The target is a DUF2969 domain-containing protein from Lactiplantibacillus, possibly a single domain of it.

Target sequence: MARKDKAISVTLNETKVNGQPVTEVLIGKQVIGQVTQVGERFEAEMVSDNQPFAHTKSFDESLQEILSAYHLHKG

Starting nanobody, numbered sequentially and not by an antibody scheme: EVQLVESGGGVVQPGGSLRLSCAASGFTLSSYEMYWYRQAAGIERELIAAILRGNILVYVDSVKGRFTISRDNSENTMYLQMNSLRAEDTGLYYCARDSSGGTFGLKAENNIWGQGTLVTVSS

Folding the sequences together gives this model.
């Protein structure tokens, strides 16, 4: 079994910026992006860009947008 | 009759280990995003680990490096291996199946929940 679906381990670090909750997304020790809740929606932002690139209805969708964007830039 | 049953909780000393199990019935566990939450007394239920689609394993910073989430599809069971336990890990541990993409307790009421298994870390 030389190849299986490789697990990707992600760490979430909750913090606040100007009183607003911000969740940093890390792979290993590297922050790759962040998710911010705006009302009932979520905004995804890559660490390389200081502006959101996706707006989603759930945290998980924003996380997946960050991971997808990260994978494209790495690969 | 979708059901989740947690087990493996108990009393353990600081630095100890426990392995929690979440047995699923009525659905195929690997077809859904699955979560572990915990709730300490006087605190809202908090997400601590998840298995998302694409084999993405998610951990909050407070358990990173100490807890490992996994699953055994042949047993339709998810696990949480908890090492280096601390007093602040004491609480009721729940597994949950996603129904609406809730995370960090924001829409947790929409999840399918187990009954919980109690973990007490005390000297």
């Amino acid at each position: 079994m030389a190849r299986k679906d490789k697990a990707i381990s992600v760490t979430l670090n909750e913090t606040k910026v100007n009183g607003q909750p911000v969740t940093e997304v890390l792979i290993g020790k590297q922050v790759i992006g962040q998710v911010t809740q705006v009302g009932e929606r979520f905004e995804a932002e890559m660490v390389s860009d200081n502006q959101p690139f996706a707006h989603t209805k759930s945290f998980d969708e924003s996380l997946q947008e960050i991971l997808s964007a990260y994978h494209l830039h790495k690969g | 009759e979708v059901q989740l049953v947690e087990s493996g909780g108990g009393v353990v000393q600081p630095g100890g280990s426990l392995r929690l199990s979440c047995a699923a019935s009525g659905f195929t566990l690997s077809s859904y995003e699955m979560y572990w939450y915990r709730q300490a007394a006087g605190i809202e239920r908090e997400l601590i680990a998840a298995i998302l689609r694409g084999n993405i394993l998610v951990y909050v910073d407070s358990v990173k490096g100490r807890f490992t989430i996994s699953r055994d599809n042949s047993e339709n069971t998810m696990y949480l291996q908890m090492n280096s336990l601390r007093a602040e890990d004491t609480g009721l541990y729940y597994c949950a199946r996603d129904s609406s993409g809730g995370t960090f307790g924001l829409k947790a009421e929409n999840n399918i929940w187990g009954q919980g298994t109690l973990v007490t870390v005390s000297s």

All structures and binding effects here come from computation, and none has been measured.

Trial 1. My guess from the prediction is that V58F/F104M weakens binding. In the parent sequence, binder Val58 in CDR2 rests against target Leu12, and binder Phe104 in CDR3 lies against target Leu12 and Phe59. The variant cannot be placed on the target with confidence. Both new side chains are still hydrophobic, so shape may be the problem, perhaps a ring too large for the valine's space, though either substitution could be responsible.

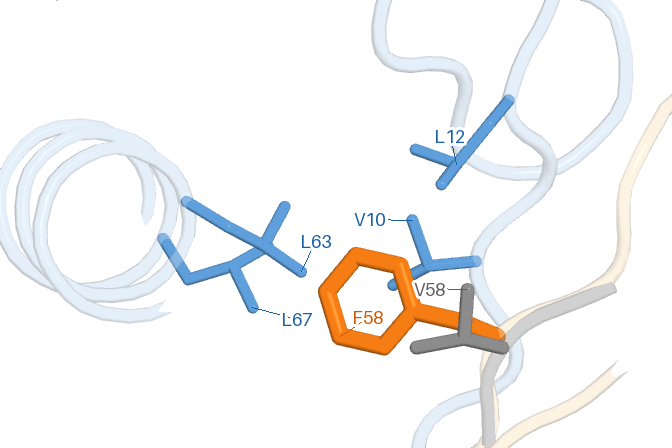
V58F overlaid on the parent's pose, with the old side chain in gray, the new one in orange, and target Val10, Leu12, Leu63 and Leu67 in blue. In every panel, a dashed line is a polar contact in that particular model; a bond that most other predictions lack is treated as absent in the text.

Trial 2. Probably, D98L/G101S leaves the binder holding the target less tightly, as modelled. Both positions are in CDR3, where Asp98 has no lasting target contact and Gly101 only grazes target Ser58, Phe59 and Asp60. No reliable pose emerges for the variant. Such faint contacts do not explain the loss, although the loop may depend on glycine's flexibility or on the aspartate for its shape.

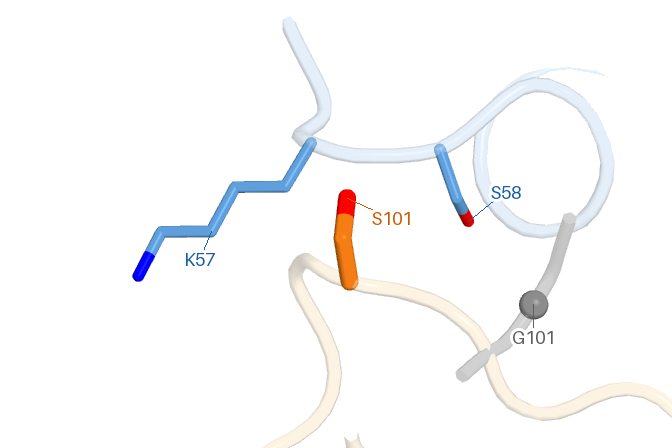
G101S overlaid on the parent's pose, beside target Lys57 and Ser58.

Trial 3. For L52Y/L57I, predicted binding to the target is much lower. In the parent's CDR2, Leu52 brushes target Asp60 and Leu63. Binder Leu57 sits against target Ala7 and forms backbone hydrogen bonds with target Ile8 and Val10, as neighboring strands do in a sheet. The variant has no dependable placement. Isoleucine generally suits strands, so its different branching or the bulk of tyrosine may disturb the local fit.

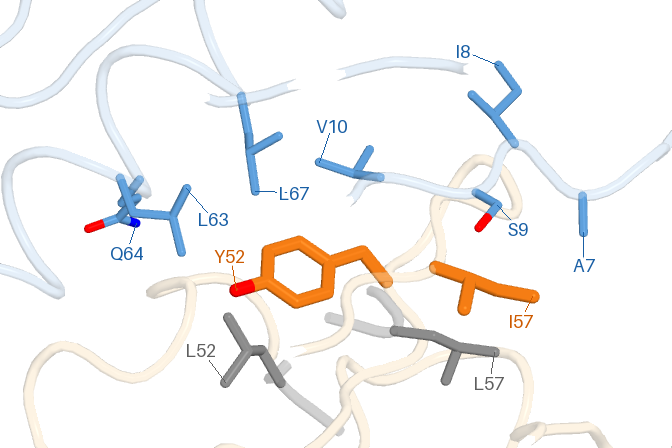
L52Y/L57I with target Ala7, Ile8, Val10, Leu63, Gln64 and Leu67.

Trial 4. V58E — predicted call: far worse. This substitution comes alone, so the loss belongs to binder position 58. Valine's contact with target Leu12 gives way to a complex that cannot be modelled confidently. Glutamate likely brings a charge into a hydrophobic patch, where it would have to shed water without an opposite charge to compensate.

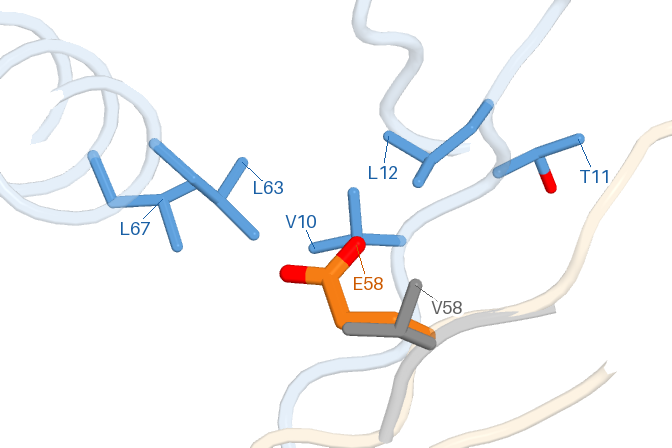
V58E overlaid on the parent's pose, among target Val10, Thr11, Leu12, Leu63 and Leu67.

Trial 5. If V58Q/K107D is made, the binder is expected to bind the target far worse. Binder Val58 again loses the side chain that meets target Leu12, while Lys107 in CDR3 has no steady contact to lose. The resulting pose is uncertain. Glutamine is neutral, which suggests that polarity alone may be unwelcome at position 58, but the charge reversal at 107 could also contribute.

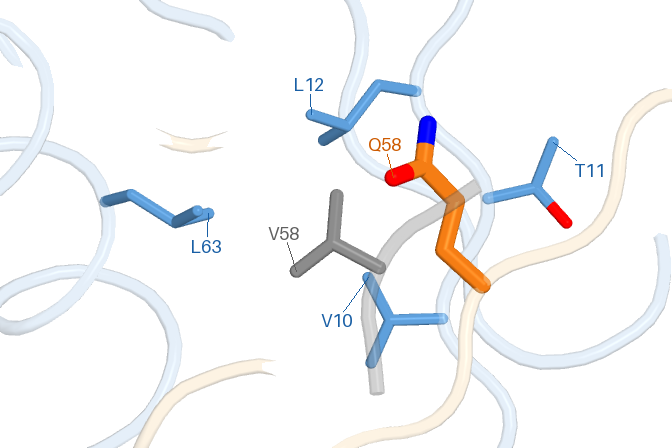
V58Q with target Val10, Thr11, Leu12 and Leu63.

Trial 6. My guess, going by the model, is that I56Y/Y59W weakens binding. In CDR2, Ile56 leans on Leu67 of the target helix, and binder Tyr59 pairs its backbone with target Val10 and Leu12. The variant finds no convincing position. Both substitutions add bulk along the paired strand, so crowding is a plausible cause. The starting design remains the parent sequence.

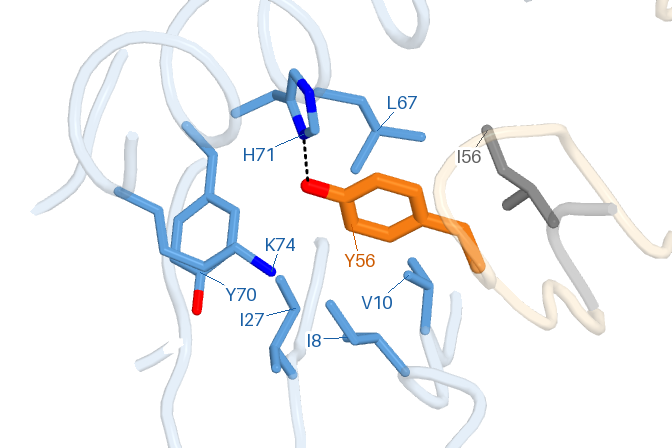
I56Y with target Ile8, Val10, Ile27, Leu67, Tyr70 and His71.

Trial 7. Probably, E33N/R53S leaves the binder gripping the target more tightly in the prediction. Glu33 in CDR1 holds a negative charge close to target Asp60, whereas neutral Asn33 lightly touches target Asp60 and Gln64. In CDR2, position 53 skims target Gln64 as either arginine or serine. Relief of repulsion is the natural inference, although neither substitution is tested alone and binder Asp98 now sits near Asp60 with a like charge. Both substitutions enter the parent sequence.

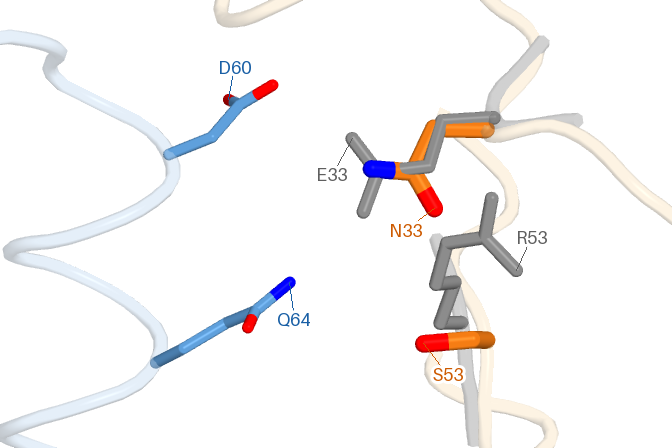
E33N/R53S with target Asp60 and Gln64.

Trial 8. For V58T/G102I, computed binding is much lower. Binder Val58 contacts target Leu12, and Gly102 in CDR3 just reaches target Ser58, Phe59 and Asp60. After the change there is no trustworthy pose. Threonine has nearly valine's shape but swaps a methyl for a hydroxyl, so the result fits a need for an apolar side chain there. Isoleucine could equally be straining the loop at 102.

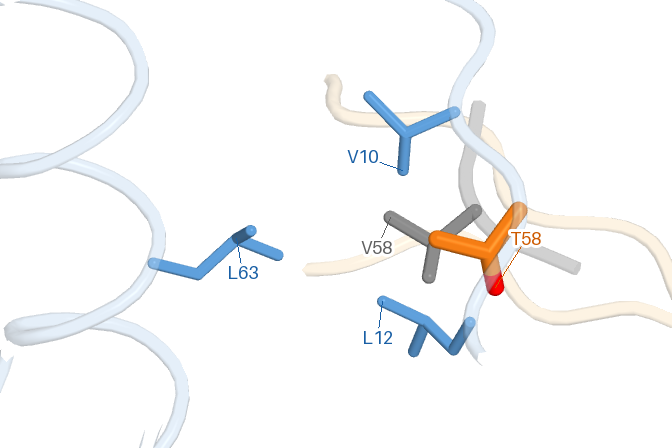
V58T with target Val10, Leu12 and Leu63.

Trial 9. Y35W/D98A — predicted call: about the same. Tyr35 in CDR1 lies against target Asp60 and hydrogen-bonds to it, while Trp35 gives up that bond and lies against target Phe59 and Asp60. Ala98 removes the binder's like charge near Asp60, keeping only a glancing contact, and binder Asn55 gains a hydrogen bond to the backbone of target Asp5. The gains and losses may cancel, and neither substitution is kept.

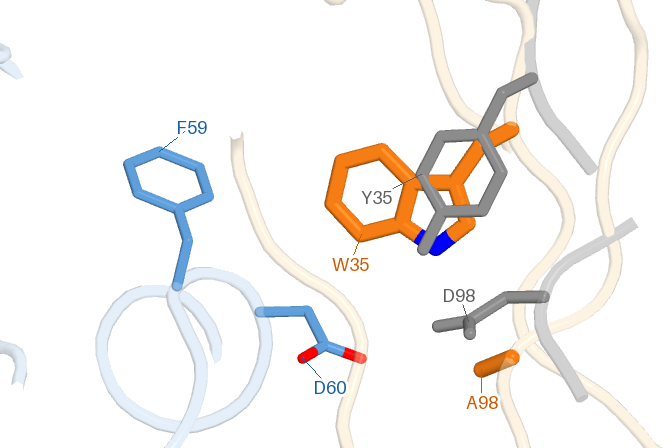
Y35W/D98A with target Phe59 and Asp60.

Trial 10. If F104K is made, the binder is predicted to bind the target better. Phe104 in CDR3 rests on target Leu12 and Phe59, yet Lys104 makes no persistent target contact, so the contacts do not explain the gain. One possibility is that lysine turns toward solvent and lets the loop settle differently. F104K joins the parent sequence.

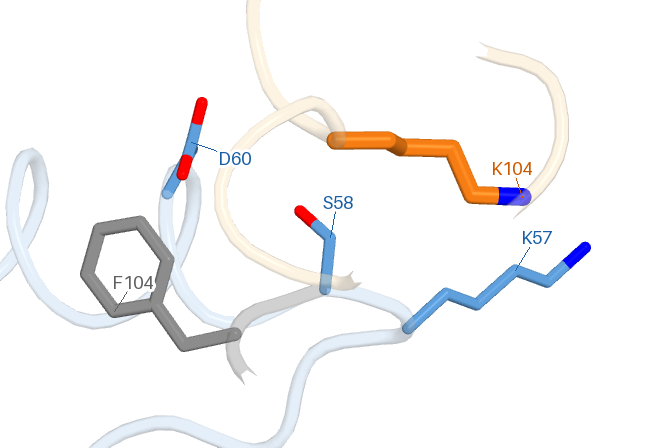
F104K, with the earlier binder overlaid on the new pose, near target Lys57, Ser58 and Asp60.

Trial 11. My guess from the computation is that G54L/L57S greatly weakens binding. In CDR2, Gly54 makes slight contact with target Lys6, and Leu57 covers target Ala7 while pairing with target Ile8 and Val10. The variant cannot be positioned reliably. Serine could in principle make the same backbone bonds, but offers little hydrophobic surface. Alongside trial 3, this hints that leucine's particular shape matters, though replacing the glycine may also distort the loop.

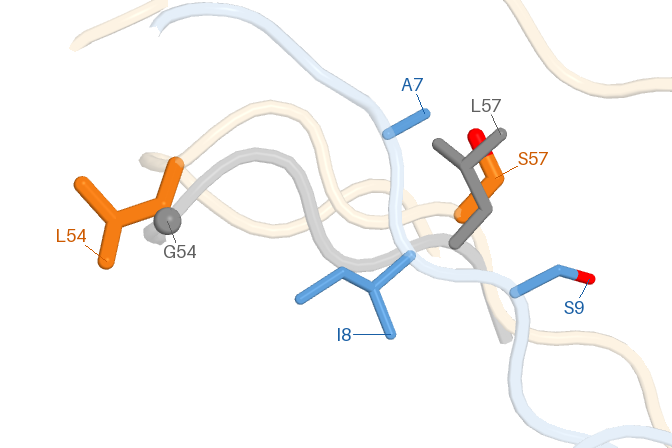
G54L/L57S overlaid on the parent's pose, beside target Ala7, Ile8 and Ser9.

Trial 12. Probably, Y35D/V58P leaves the modelled binder attached far less tightly. The parent's Tyr35 hydrogen-bonds to target Asp60 and its Val58 meets target Leu12, but the variant has no well-defined pose. Each substitution is suspect. Aspartate would set a negative charge toward Asp60, and proline, with its constrained backbone and missing amide hydrogen, tends to break strands.

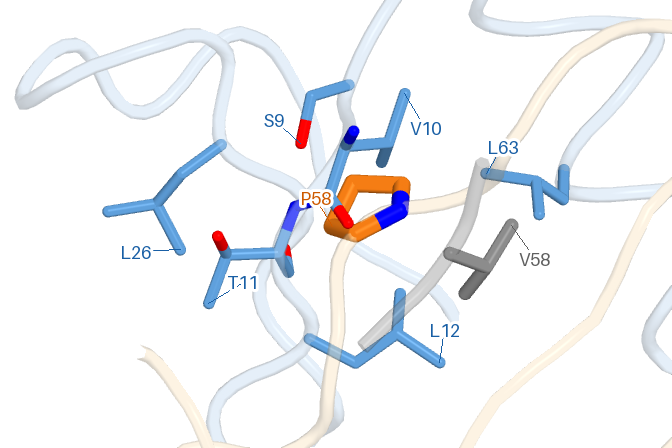
V58P overlaid on the parent's pose, with target Val10, Thr11, Leu12, Leu26 and Leu63.

Trial 13. For V58T/G102R, expected binding is much lower. Binder Val58 sits on target Leu12 and binder Gly102 grazes target Asp60, while the variant's placement is unresolved. Arginine could in principle pair with Asp60, but no benefit appears. Because trial 8 changes the same positions, the cost of the hydroxyl at 58 still cannot be separated from that of losing glycine at 102.

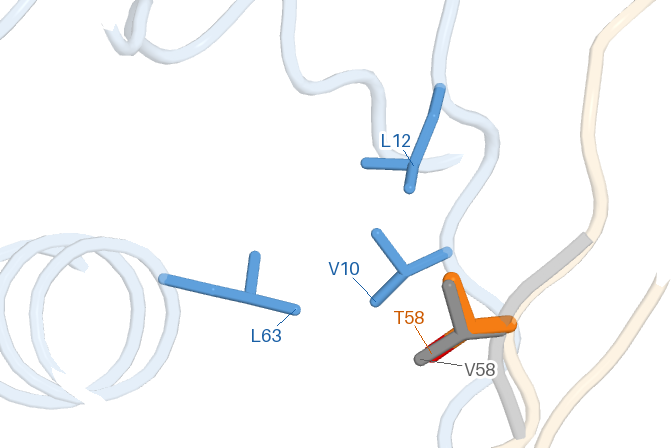
V58T beside target Val10, Leu12 and Leu63.

Trial 14. G102E/L106H — predicted call: worse. In the parent sequence, Leu106 in CDR3 now lies against target Phe59. His106 loses that contact and only brushes target Glu65, Glu102 loses the glycine's light touch on target Asp60, and the binder shifts on the target. A more polar residue at 106 may suit Phe59 poorly, and the added acid may be repelled by Asp60.

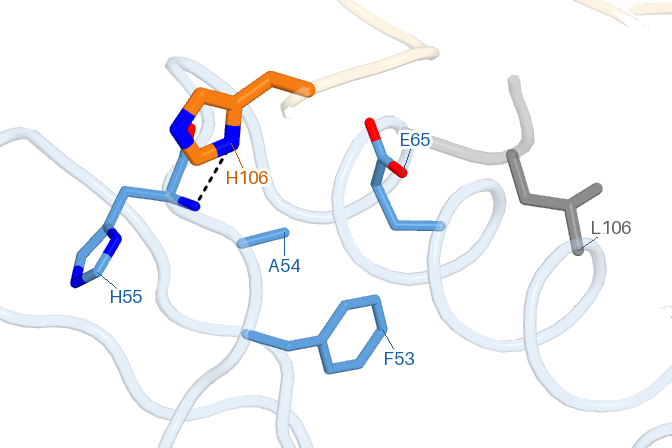
L106H, with the earlier binder overlaid on the new pose, near target Phe53, Ala54, His55 and Glu65.

Trial 15. If N55R is made, the binder is expected to bind the target about equally well. Asn55 in CDR2 hydrogen-bonds to the backbone of target Asp5, touches target Ala7 and pairs backbone to backbone with target Ile8. Arg55 retains only the Ile8 pairing, and binder Asp98 is no longer close to target Asp60. The backbone may be what matters at 55, or the eased repulsion may offset the lost contacts. The parent sequence keeps Asn55.

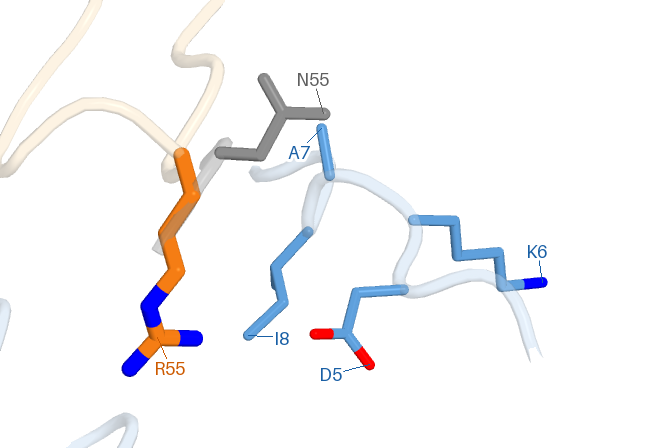
N55R with target Asp5, Lys6, Ala7 and Ile8.

Trial 16. My guess from the prediction is that L106M/K107Y greatly strengthens binding. In CDR3, Met106 preserves leucine's contact with target Phe59 and adds a hydrogen bond from its backbone to target Asp60. Where Lys107 has no stable partner, Tyr107 lies against target Phe59 and hydrogen-bonds to target Glu14. Tyrosine seems well suited here, offering a ring to the aromatic residue and a hydroxyl to the acid, while flexible methionine may help the backbone approach. Both substitutions are carried forward, and the gain belongs to the pair.

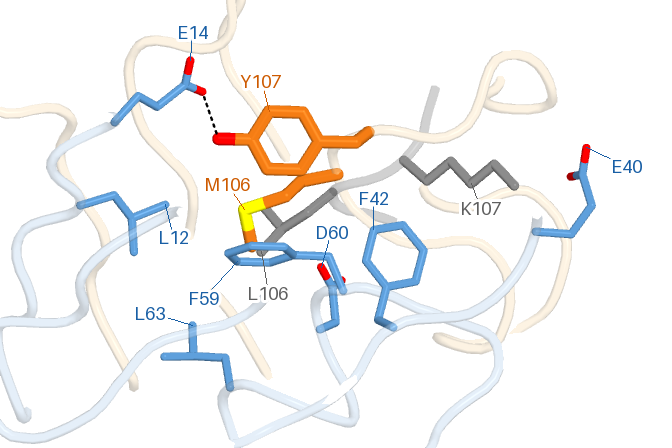
L106M/K107Y with target Leu12, Glu14, Phe42, Phe59, Asp60 and Leu63.

Trial 17. Probably, Y59S/M106L leaves the binder bound less tightly, as computed. Ser59 in CDR2 keeps the backbone bonds to target Val10 and Leu12. Binder Leu106 still meets target Phe59 and also reaches target Leu12, Glu14 and Thr23, but lacks methionine's backbone bond to target Asp60. The loss may reflect that missing bond, or support that the binder's Tyr59 ring gives to its own fold. Neither substitution is kept.

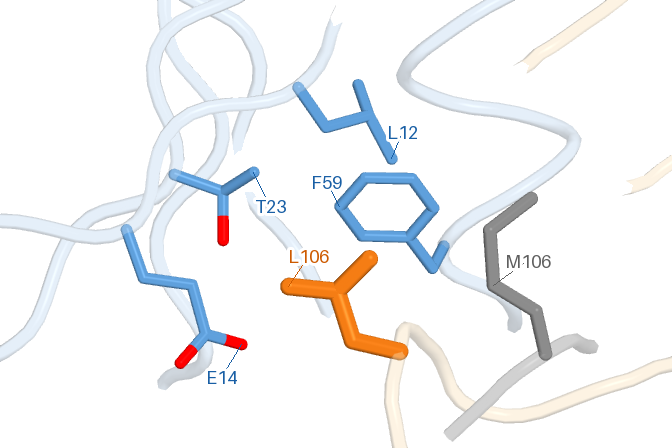
M106L, with the earlier binder overlaid on the new pose, among target Leu12, Glu14, Thr23 and Phe59.

The best design overall comes from trial 16 and carries E33N/R53S/F104K/L106M/K107Y. It is predicted to bind far better than the starting nanobody, with a confidently modelled interface.

Final sequence: EVQLVESGGGVVQPGGSLRLSCAASGFTLSSYNMYWYRQAAGIERELIAAILSGNILVYVDSVKGRFTISRDNSENTMYLQMNSLRAEDTGLYYCARDSSGGTKGMYAENNIWGQGTLVTVSS

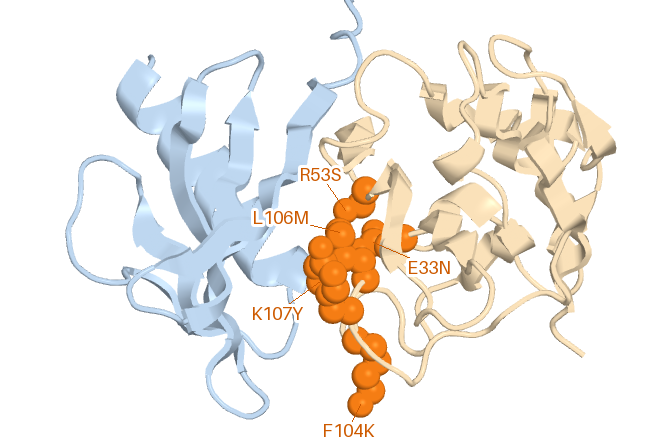
The whole final complex, with the target in pale blue, the binder in pale orange and the side chains that differ from the start as orange spheres.

The predictions favor a binder that pairs with the target strand from Ile8 to Leu12, using the backbones of binder Asn55, Leu57, Tyr59 and framework Asp61. Framework Lys64 adds contact with target Thr11 and a hydrogen bond to the backbone of target Gly28. Along this stretch the preferred side chains are aliphatic: binder Ile56 against target Gln64 and Leu67, Leu57 against target Ala7, and compact Val58 against target Leu12. Every variant replacing Val58 fares worse, though only glutamate is tested alone. Binder position 55 tolerates arginine.

Facing the target helix, the predictions favor neutral hydrogen-bonding residues: in the final model, binder Asn33 and Tyr35 bond to target Asp60, and binder Ser53 to target Gln64. In CDR3 they favor flexible, hydrophobic Met106 and aromatic Tyr107 around target Phe59, with the tyrosine reaching target Glu14, and they prefer lysine to phenylalanine at 104.

They argue against a charge at binder position 58 and, less directly because the substitutions come in pairs, against polarity, bulk or proline there, against replacing the loop glycines at 54, 101 and 102, and against adding acids near target Asp60. Binder Asp98 remains close to that residue, and its removal alone is untested.